Minibinder designs against a DUF6262 family protein

The target is a DUF6262 family protein from Priestia endophytica, possibly a single domain of it.

Target sequence: MTKYNRREQLQAVHRARRADTKQKIEAAIQQLIQSSQSINFNSVSKEAGISKATLYNTPQLRKQVETLRQQ

Starting binder, a 75-residue minibinder: MSEDEDDDDYEDLLGLIKTLLETFPDNPELYDKLQAIYNILEEAEGSEPPSPIIKKLYKEINKILDAYDEEEEED

Backbone model:
Amino acid sequence: MTKYNRREQLQAVHRARRADTKQKIEAAIQQLIQSSQSINFNSVSKEAGISKATLYNTPQLRKQVETLRQQ
Amino acid sequence: MSEDEDDDDYEDLLGLIKTLLETFPDNPELYDKLQAIYNILEEAEGSEPPSPIIKKLYKEINKILDAYDEEEEED
Repeated sequence: MTKYNRREQLQAVHRARRADTKQKIEAAIQQLIQSSQSINFNSVSKEAGISKATLYNTPQLRKQVETLRQQ
Repeated sequence: MSEDEDDDDYEDLLGLIKTLLETFPDNPELYDKLQAIYNILEEAEGSEPPSPIIKKLYKEINKILDAYDEEEEED
């Protein structure tokens, strides 16, 4: 019988999903900058192909979008 | 469609609502809608709602955020 921590397994799945989300947001921001397009929550979420809820749930990148939006 | 895959975690939902309530203190309509959702979840007192309910609440939050961001980010 294989013992493993189900909480740890679920945490690994969540980390992988968040890493994928972070990569999508970072790529979207870089693409918008390269295209000289406005950076805001609408444009980043659309470019990244993610929901607003997901973007707001990514705190570091949410703050980056807030900062870039104000420039 | 991949957005819905990330919009299904109950603990993330609770944290998101709390964070958004702190983010939008100046908009009473958004605040009231978010507070109403939070109150429903708080009354459940740690009883996780069924997954379809969680996804529906995420969709309501996304609708709220889409409307808010559209008004604030026209430039």

The site spanned a basic target helix bearing H14, R17 and R18, a loop around S51, and a helical patch formed by K52, A53, T54, Y56 and N57. The binder's acidic N-terminal stretch lay along the basic helix and the loop, while its helices 2 and 4 covered the patch. Every structure and effect described here was computed, and none was measured.

Design 1. In the D8Y variant, predicted recognition of the target was poorer. Binder D8, in a loop, had formed a salt bridge with target R17. Tyrosine could not supply that negative charge, which may explain the loss, although the variant's placement on the target was too uncertain to read new contacts. The starting binder remained the best design so far.

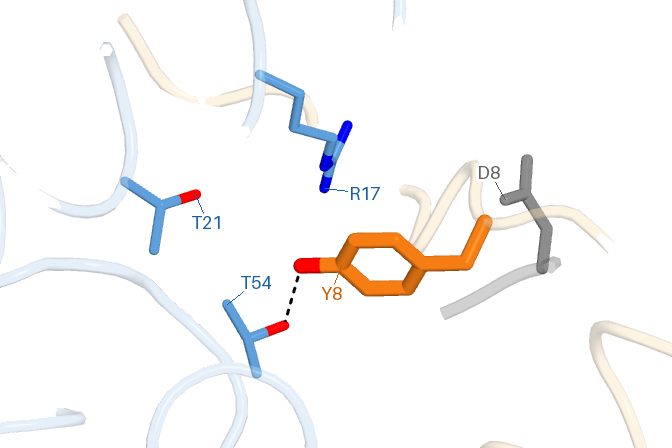
D8Y, with the old side chain in gray, the new one in orange and target R17, T21 and T54 in blue. Each close-up shows one of several predicted models, with close polar atoms joined by dashes; a bond that most other predictions lack is treated as absent in the text.

Design 2. The D12M and N62E variant lost much of its predicted affinity and was dropped. Binder D12 in helix 2 had paired with target R18, and binder N62 in helix 4 had hydrogen bonded to the backbone of target K52 and A53. Methionine removed a charge and glutamate removed an amide hydrogen bond donor. No reliable complex emerged, and either swap could have been responsible.

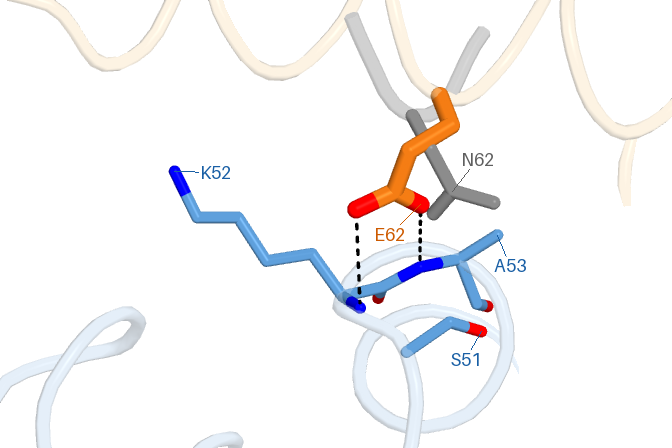
N62E beside target S51, K52 and A53.

Design 3. With D9E, the binder's modelled hold on the target loosened greatly, and the swap was not kept. Binder loop residue D9 had hydrogen bonded to target H14. Glutamate kept the charge but added a methylene, so reach or loop shape may have mattered here. The docking was too doubtful to tell which.

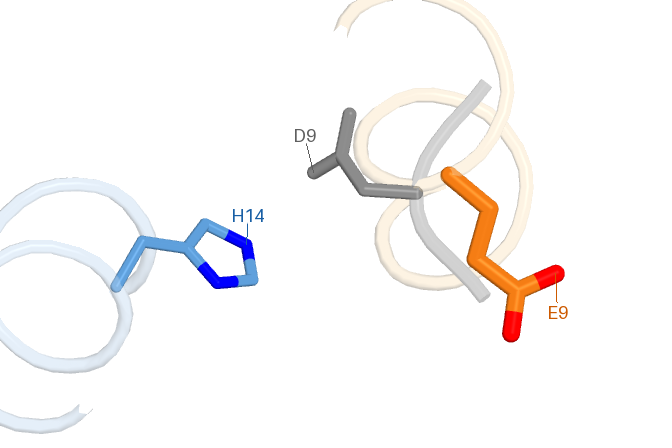
D9E beside target H14.

Design 4. Introducing S2P and E72M raised predicted binding. Binder S2 in helix 1 had only grazed target G49, and neither P2 nor the old or new residue at position 72 in helix 4 made a lasting contact. Elsewhere, binder E70 gained a hydrogen bond to target N42, while binder D6 lost one to target T21. The benefit was probably indirect and could not be assigned to either swap. This became the best design so far, and both swaps were carried forward.

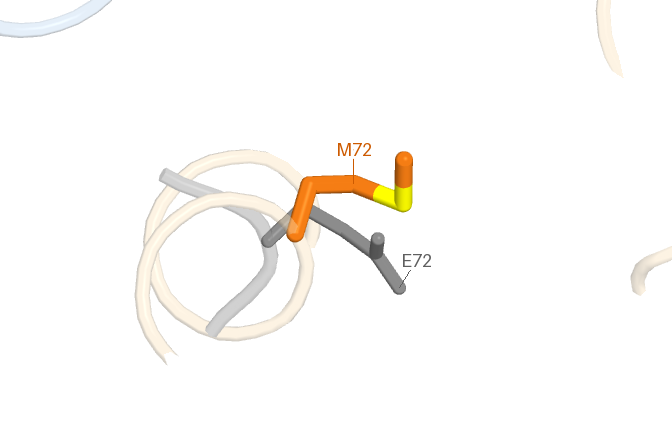
E72M, with no target residue near enough to be drawn.

Design 5. In predicted binding, D6S with L20A was a large step backward from the best design so far. Binder D6 in helix 1 had rested against target R17 in a salt bridge, and binder L20 in helix 2 had leaned on target Y56. Serine gave up the charge and alanine most of the nonpolar surface. The variant had no dependable placement, the two effects could not be separated, and both swaps were dropped.

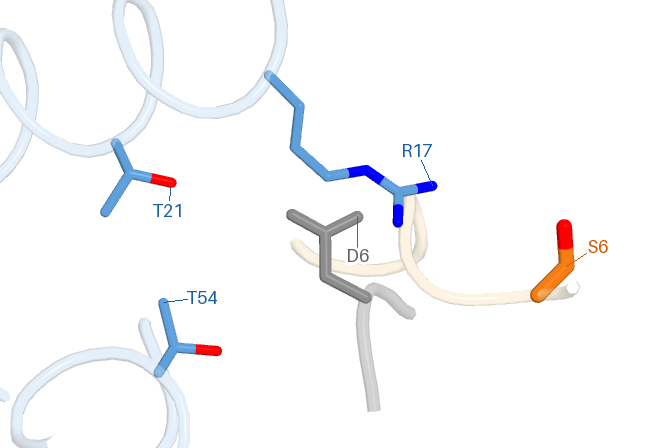
D6S laid onto the earlier design's pose, with target R17, T21 and T54.

Design 6. In the T19P variant, computed recognition of the target was far poorer, with no trustworthy binding mode. Binder T19 had only brushed target R62, so the lost contact explained little. More likely, proline, which lacks a backbone NH, distorted helix 2 between the contact residues L16 and L20. Threonine stayed.

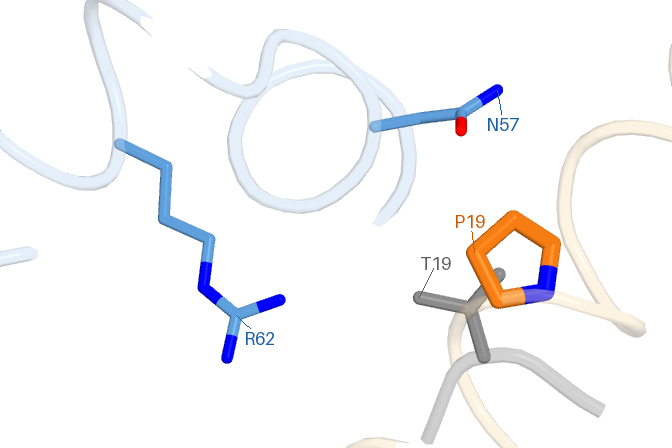
T19P near target N57 and R62.

Design 7. The D66E variant lost predicted affinity and was set aside. Binder D66 in helix 4 had formed a salt bridge with target K52, but the longer glutamate hardly reached that lysine. Binder E70 also lost its bond to target N42, though the bond from binder D6 to target T21 returned. The shorter acid apparently placed its charge better.

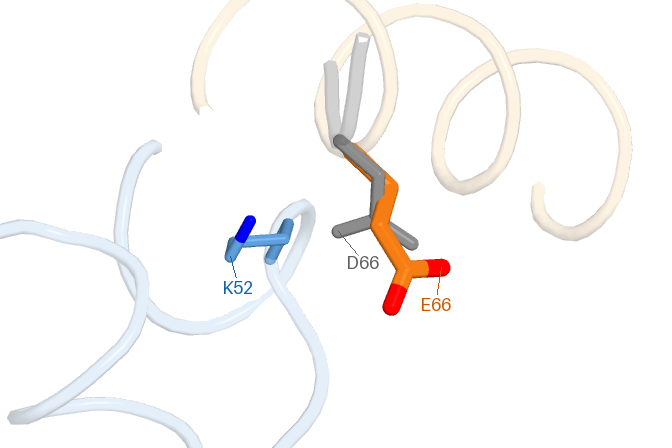
D66E beside target K52.

Design 8. With E73Q, the predicted hold on the target loosened. In the best design so far, binder E73 in helix 4 lay against target N40 and paired with target R69. Neutral glutamine instead hydrogen bonded to target N42, and binder E70 lost its own bond to that residue. Binder D6 regained target T21, but these polar contacts seemed not to make up for those lost. Glutamate was retained.

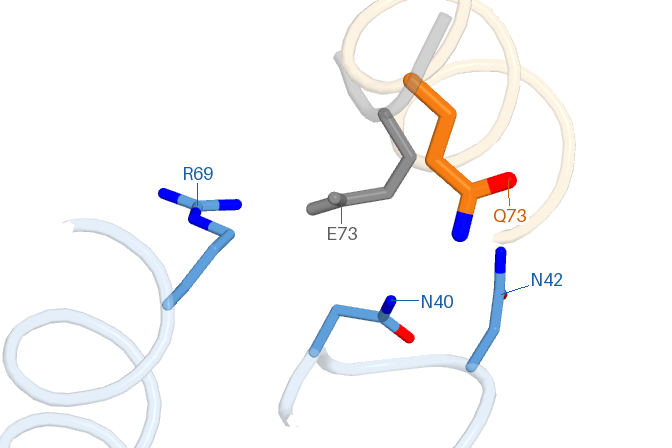
E73Q among target N40, N42 and R69.

Design 9. Introducing D4Q and N62S sharply lowered predicted binding and left the docking unresolved. Binder D4 in helix 1 had nestled against target S51, hydrogen bonding to its backbone and to target T54. Glutamine was longer and uncharged, while serine may have been too short to reach the backbone of target K52 and A53 as binder N62 had. Neither swap could be singled out, and neither was kept.

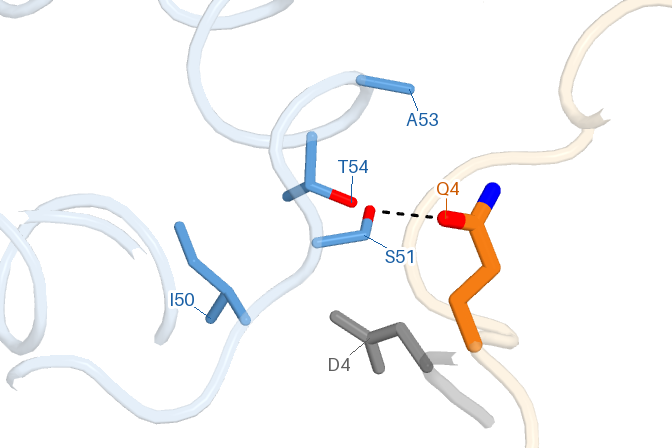
D4Q beside target I50, S51, A53 and T54.

Design 10. For predicted binding, E73K was a step backward and was discarded. The lysine only skimmed target R69, replacing a salt bridge with like charges, and the contact with target N40 was gone. Binder D69 also stopped resting against target Y56, and binder E70 lost target N42. Together with E73Q, this suggested a preference for an acid at binder position 73.

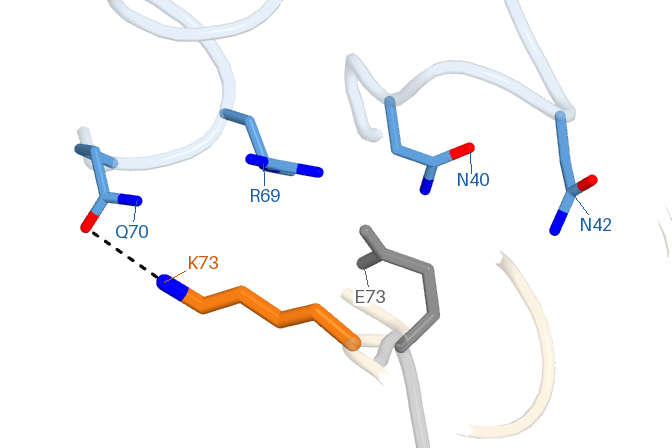
E73K among target N40, N42, R69 and Q70.

Design 11. In the L20R variant, predicted recognition was much poorer, and no credible complex formed. Binder L20 had offered a nonpolar surface to the ring of target Y56. Arginine put a long, charged side chain there, near target R62, and was probably hard to bury. Leucine stayed.

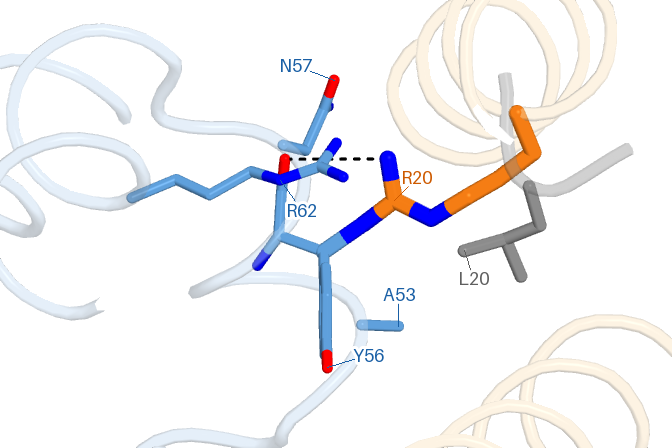
L20R near target A53, Y56, N57 and R62.

Design 12. The D4W and L16R variant lost a great deal of computed affinity and was dropped. Binder L16 in helix 2 had sat against target A53, Y56 and N57, a snug place for a charged arginine. Tryptophan could hardly reproduce the hydrogen bonds from binder D4 to target S51 and T54. With the placement uncertain, either or both could have done the damage.

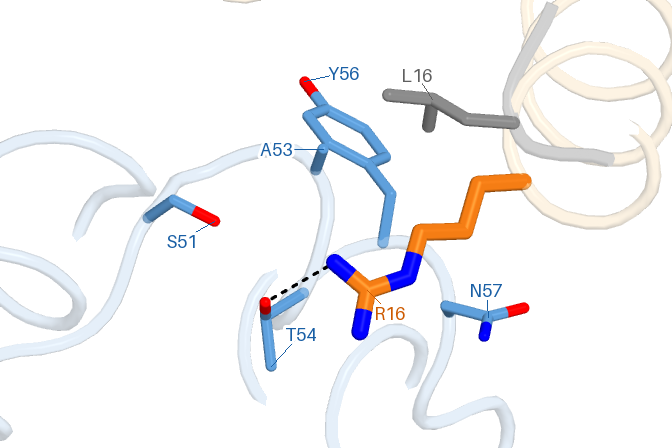
L16R beside target S51, A53, T54, Y56 and N57.

Design 13. With D7G, the modelled hold loosened severely, and the binder found no well-defined position. Binder loop residue D7 had hydrogen bonded to target S51 and T54. Glycine removed the carboxylate that suited those hydroxyl-bearing residues and may also have made the loop floppier. Aspartate was retained.

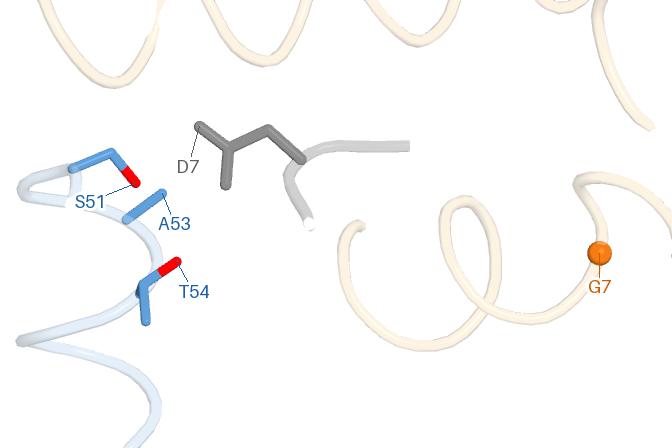
D7G laid onto the earlier design's pose, with target S51, A53 and T54.

Design 14. Introducing D69L greatly lowered predicted binding, and the swap was not kept. Binder D69 in helix 4 had fitted against target F41, K52 and Y56, with a salt bridge to the lysine and a hydrogen bond to the tyrosine. Leucine had a similar shape but could form neither bond. No reliable complex was obtained, suggesting that this spot needed polar chemistry despite its aromatic neighbours.

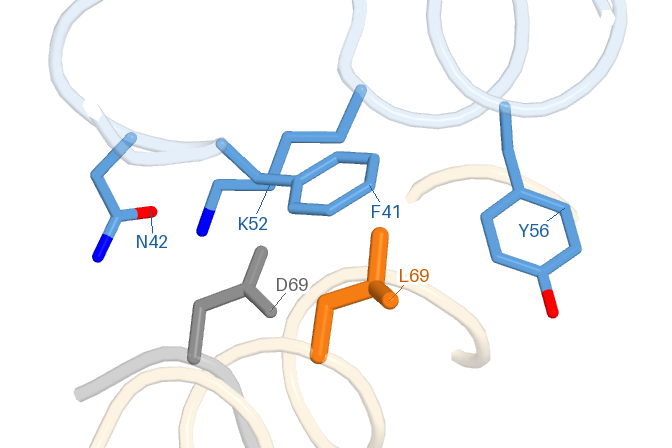
D69L among target F41, N42, K52 and Y56.

Design 15. In predicted binding, L20E fell far behind the best design so far and was dropped. Glutamate replaced the leucine that had covered target Y56, and the docking again became uncertain. Since both charges had fared badly at binder position 20, the likely requirement was a hydrophobic side chain, which also fitted the double swap containing L20A.

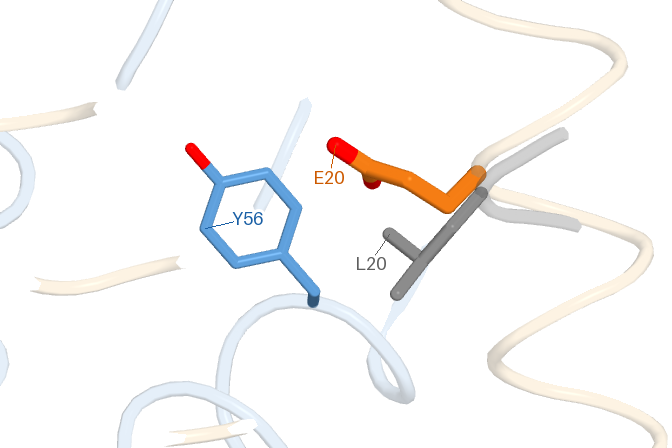
L20E laid onto the earlier design's pose, with target Y56.

Design 16. In the T23L variant, predicted recognition of the target was better. Binder T23 in helix 2 had both pressed against target R62 and hydrogen bonded to it. Leucine gave up the bond but kept the packing. Its larger nonpolar surface may have suited the arginine's aliphatic stem, and leucine also favors helices more than threonine does. T23L was carried forward in the new best design so far.

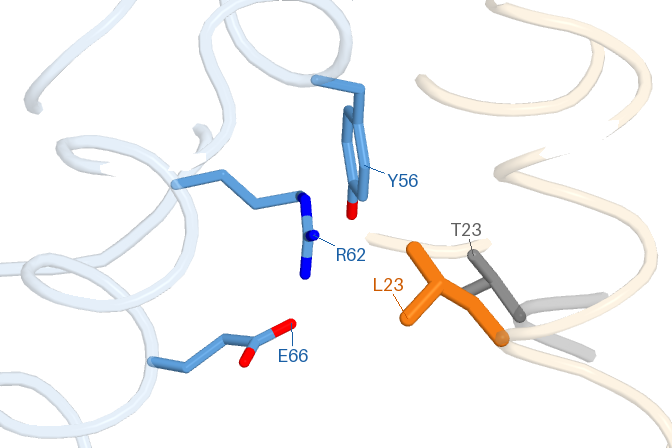
T23L near target Y56, R62 and E66.

Design 17. The M1S variant gained predicted affinity. Neither methionine nor serine at the binder's N-terminus stayed in touch with the target. Binder D6 no longer rested against target R17, and binder E73 lost its salt bridge to target R69, so the contacts did not explain the gain. M1S was carried forward, making this the best design so far.

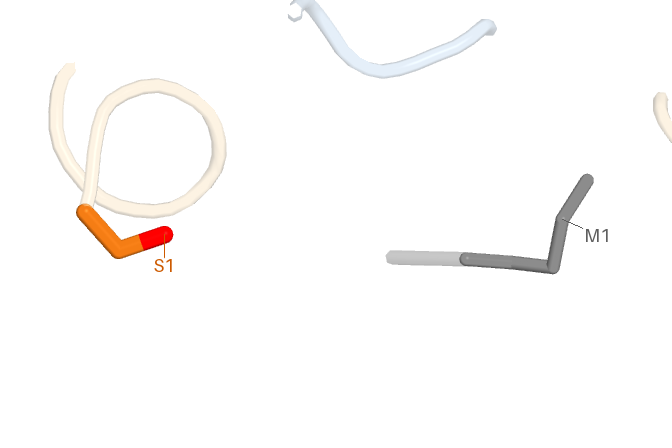
M1S with the old binder laid onto the new pose, and no target residue near enough to be drawn.

Design 18. With D8Y, now on the updated binder, the predicted hold loosened. The tyrosine settled against target T54 in place of the aspartate's salt bridge to target R17. Binder D7 lost its hydrogen bonds to target S51 and T54, and binder D12 lost a backbone hydrogen bond to target N57. The ring seemed to disturb neighbouring polar contacts as well as removing a charge, and the swap was dropped.

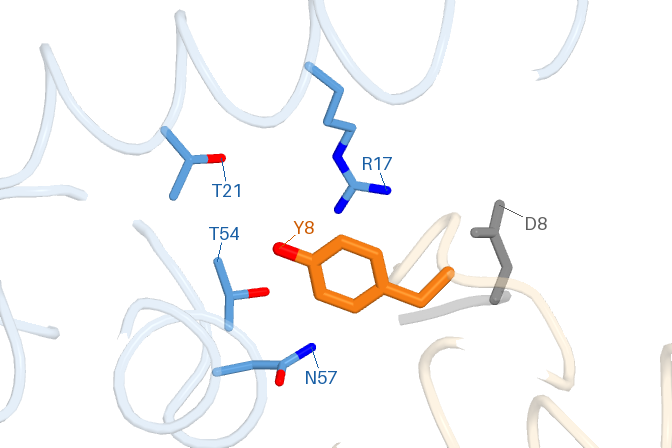
D8Y near target R17, T21, T54 and N57.

The best design overall was design 17, carrying M1S, S2P, T23L and E72M. Its predicted binding was far better than that of the starting binder, and its interface was modelled with confidence.

Final binder: SPEDEDDDDYEDLLGLIKTLLELFPDNPELYDKLQAIYNILEEAEGSEPPSPIIKKLYKEINKILDAYDEEMEED

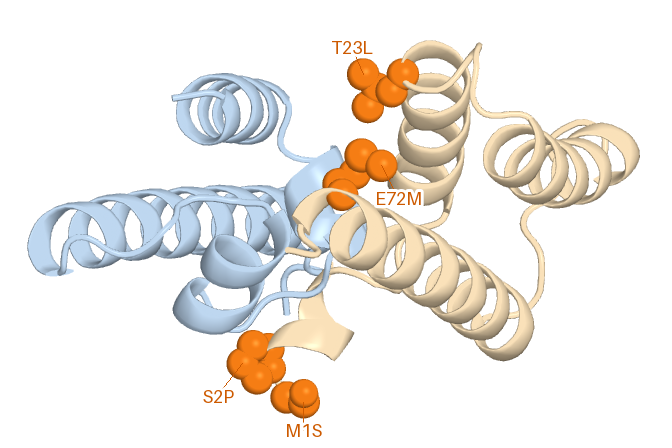
The final complex, with the target in pale blue, the binder in pale orange and side chains that differ from the start as orange spheres.

Against this target, the predictions favored a hydrophobic centre bordered by well-placed acids. Binder L16, L20, Y58 and L65 together covered the patch around target A53 and Y56, and leucine beat threonine at binder position 23, against target R62. Aspartate was favored at binder position 7 for target S51 and T54, at 8 for target R17, and at 66 and 69 for target K52, with D69 also bonding to target Y56. Glutamate was preferred at binder position 73, near target N40. Binder D12 paired with target R18 and binder N62 bonded to the target backbone, though these two, like L16, were changed only in double swaps.

The predictions argued against a charge at binder position 20, proline within helix 2, a bulky ring at 8, and loss of the carboxylate at 7, 69 or 73. Even lengthening aspartate to glutamate was unfavorable at binder positions 9 and 66, so the reach of an acid appeared to matter along with its charge.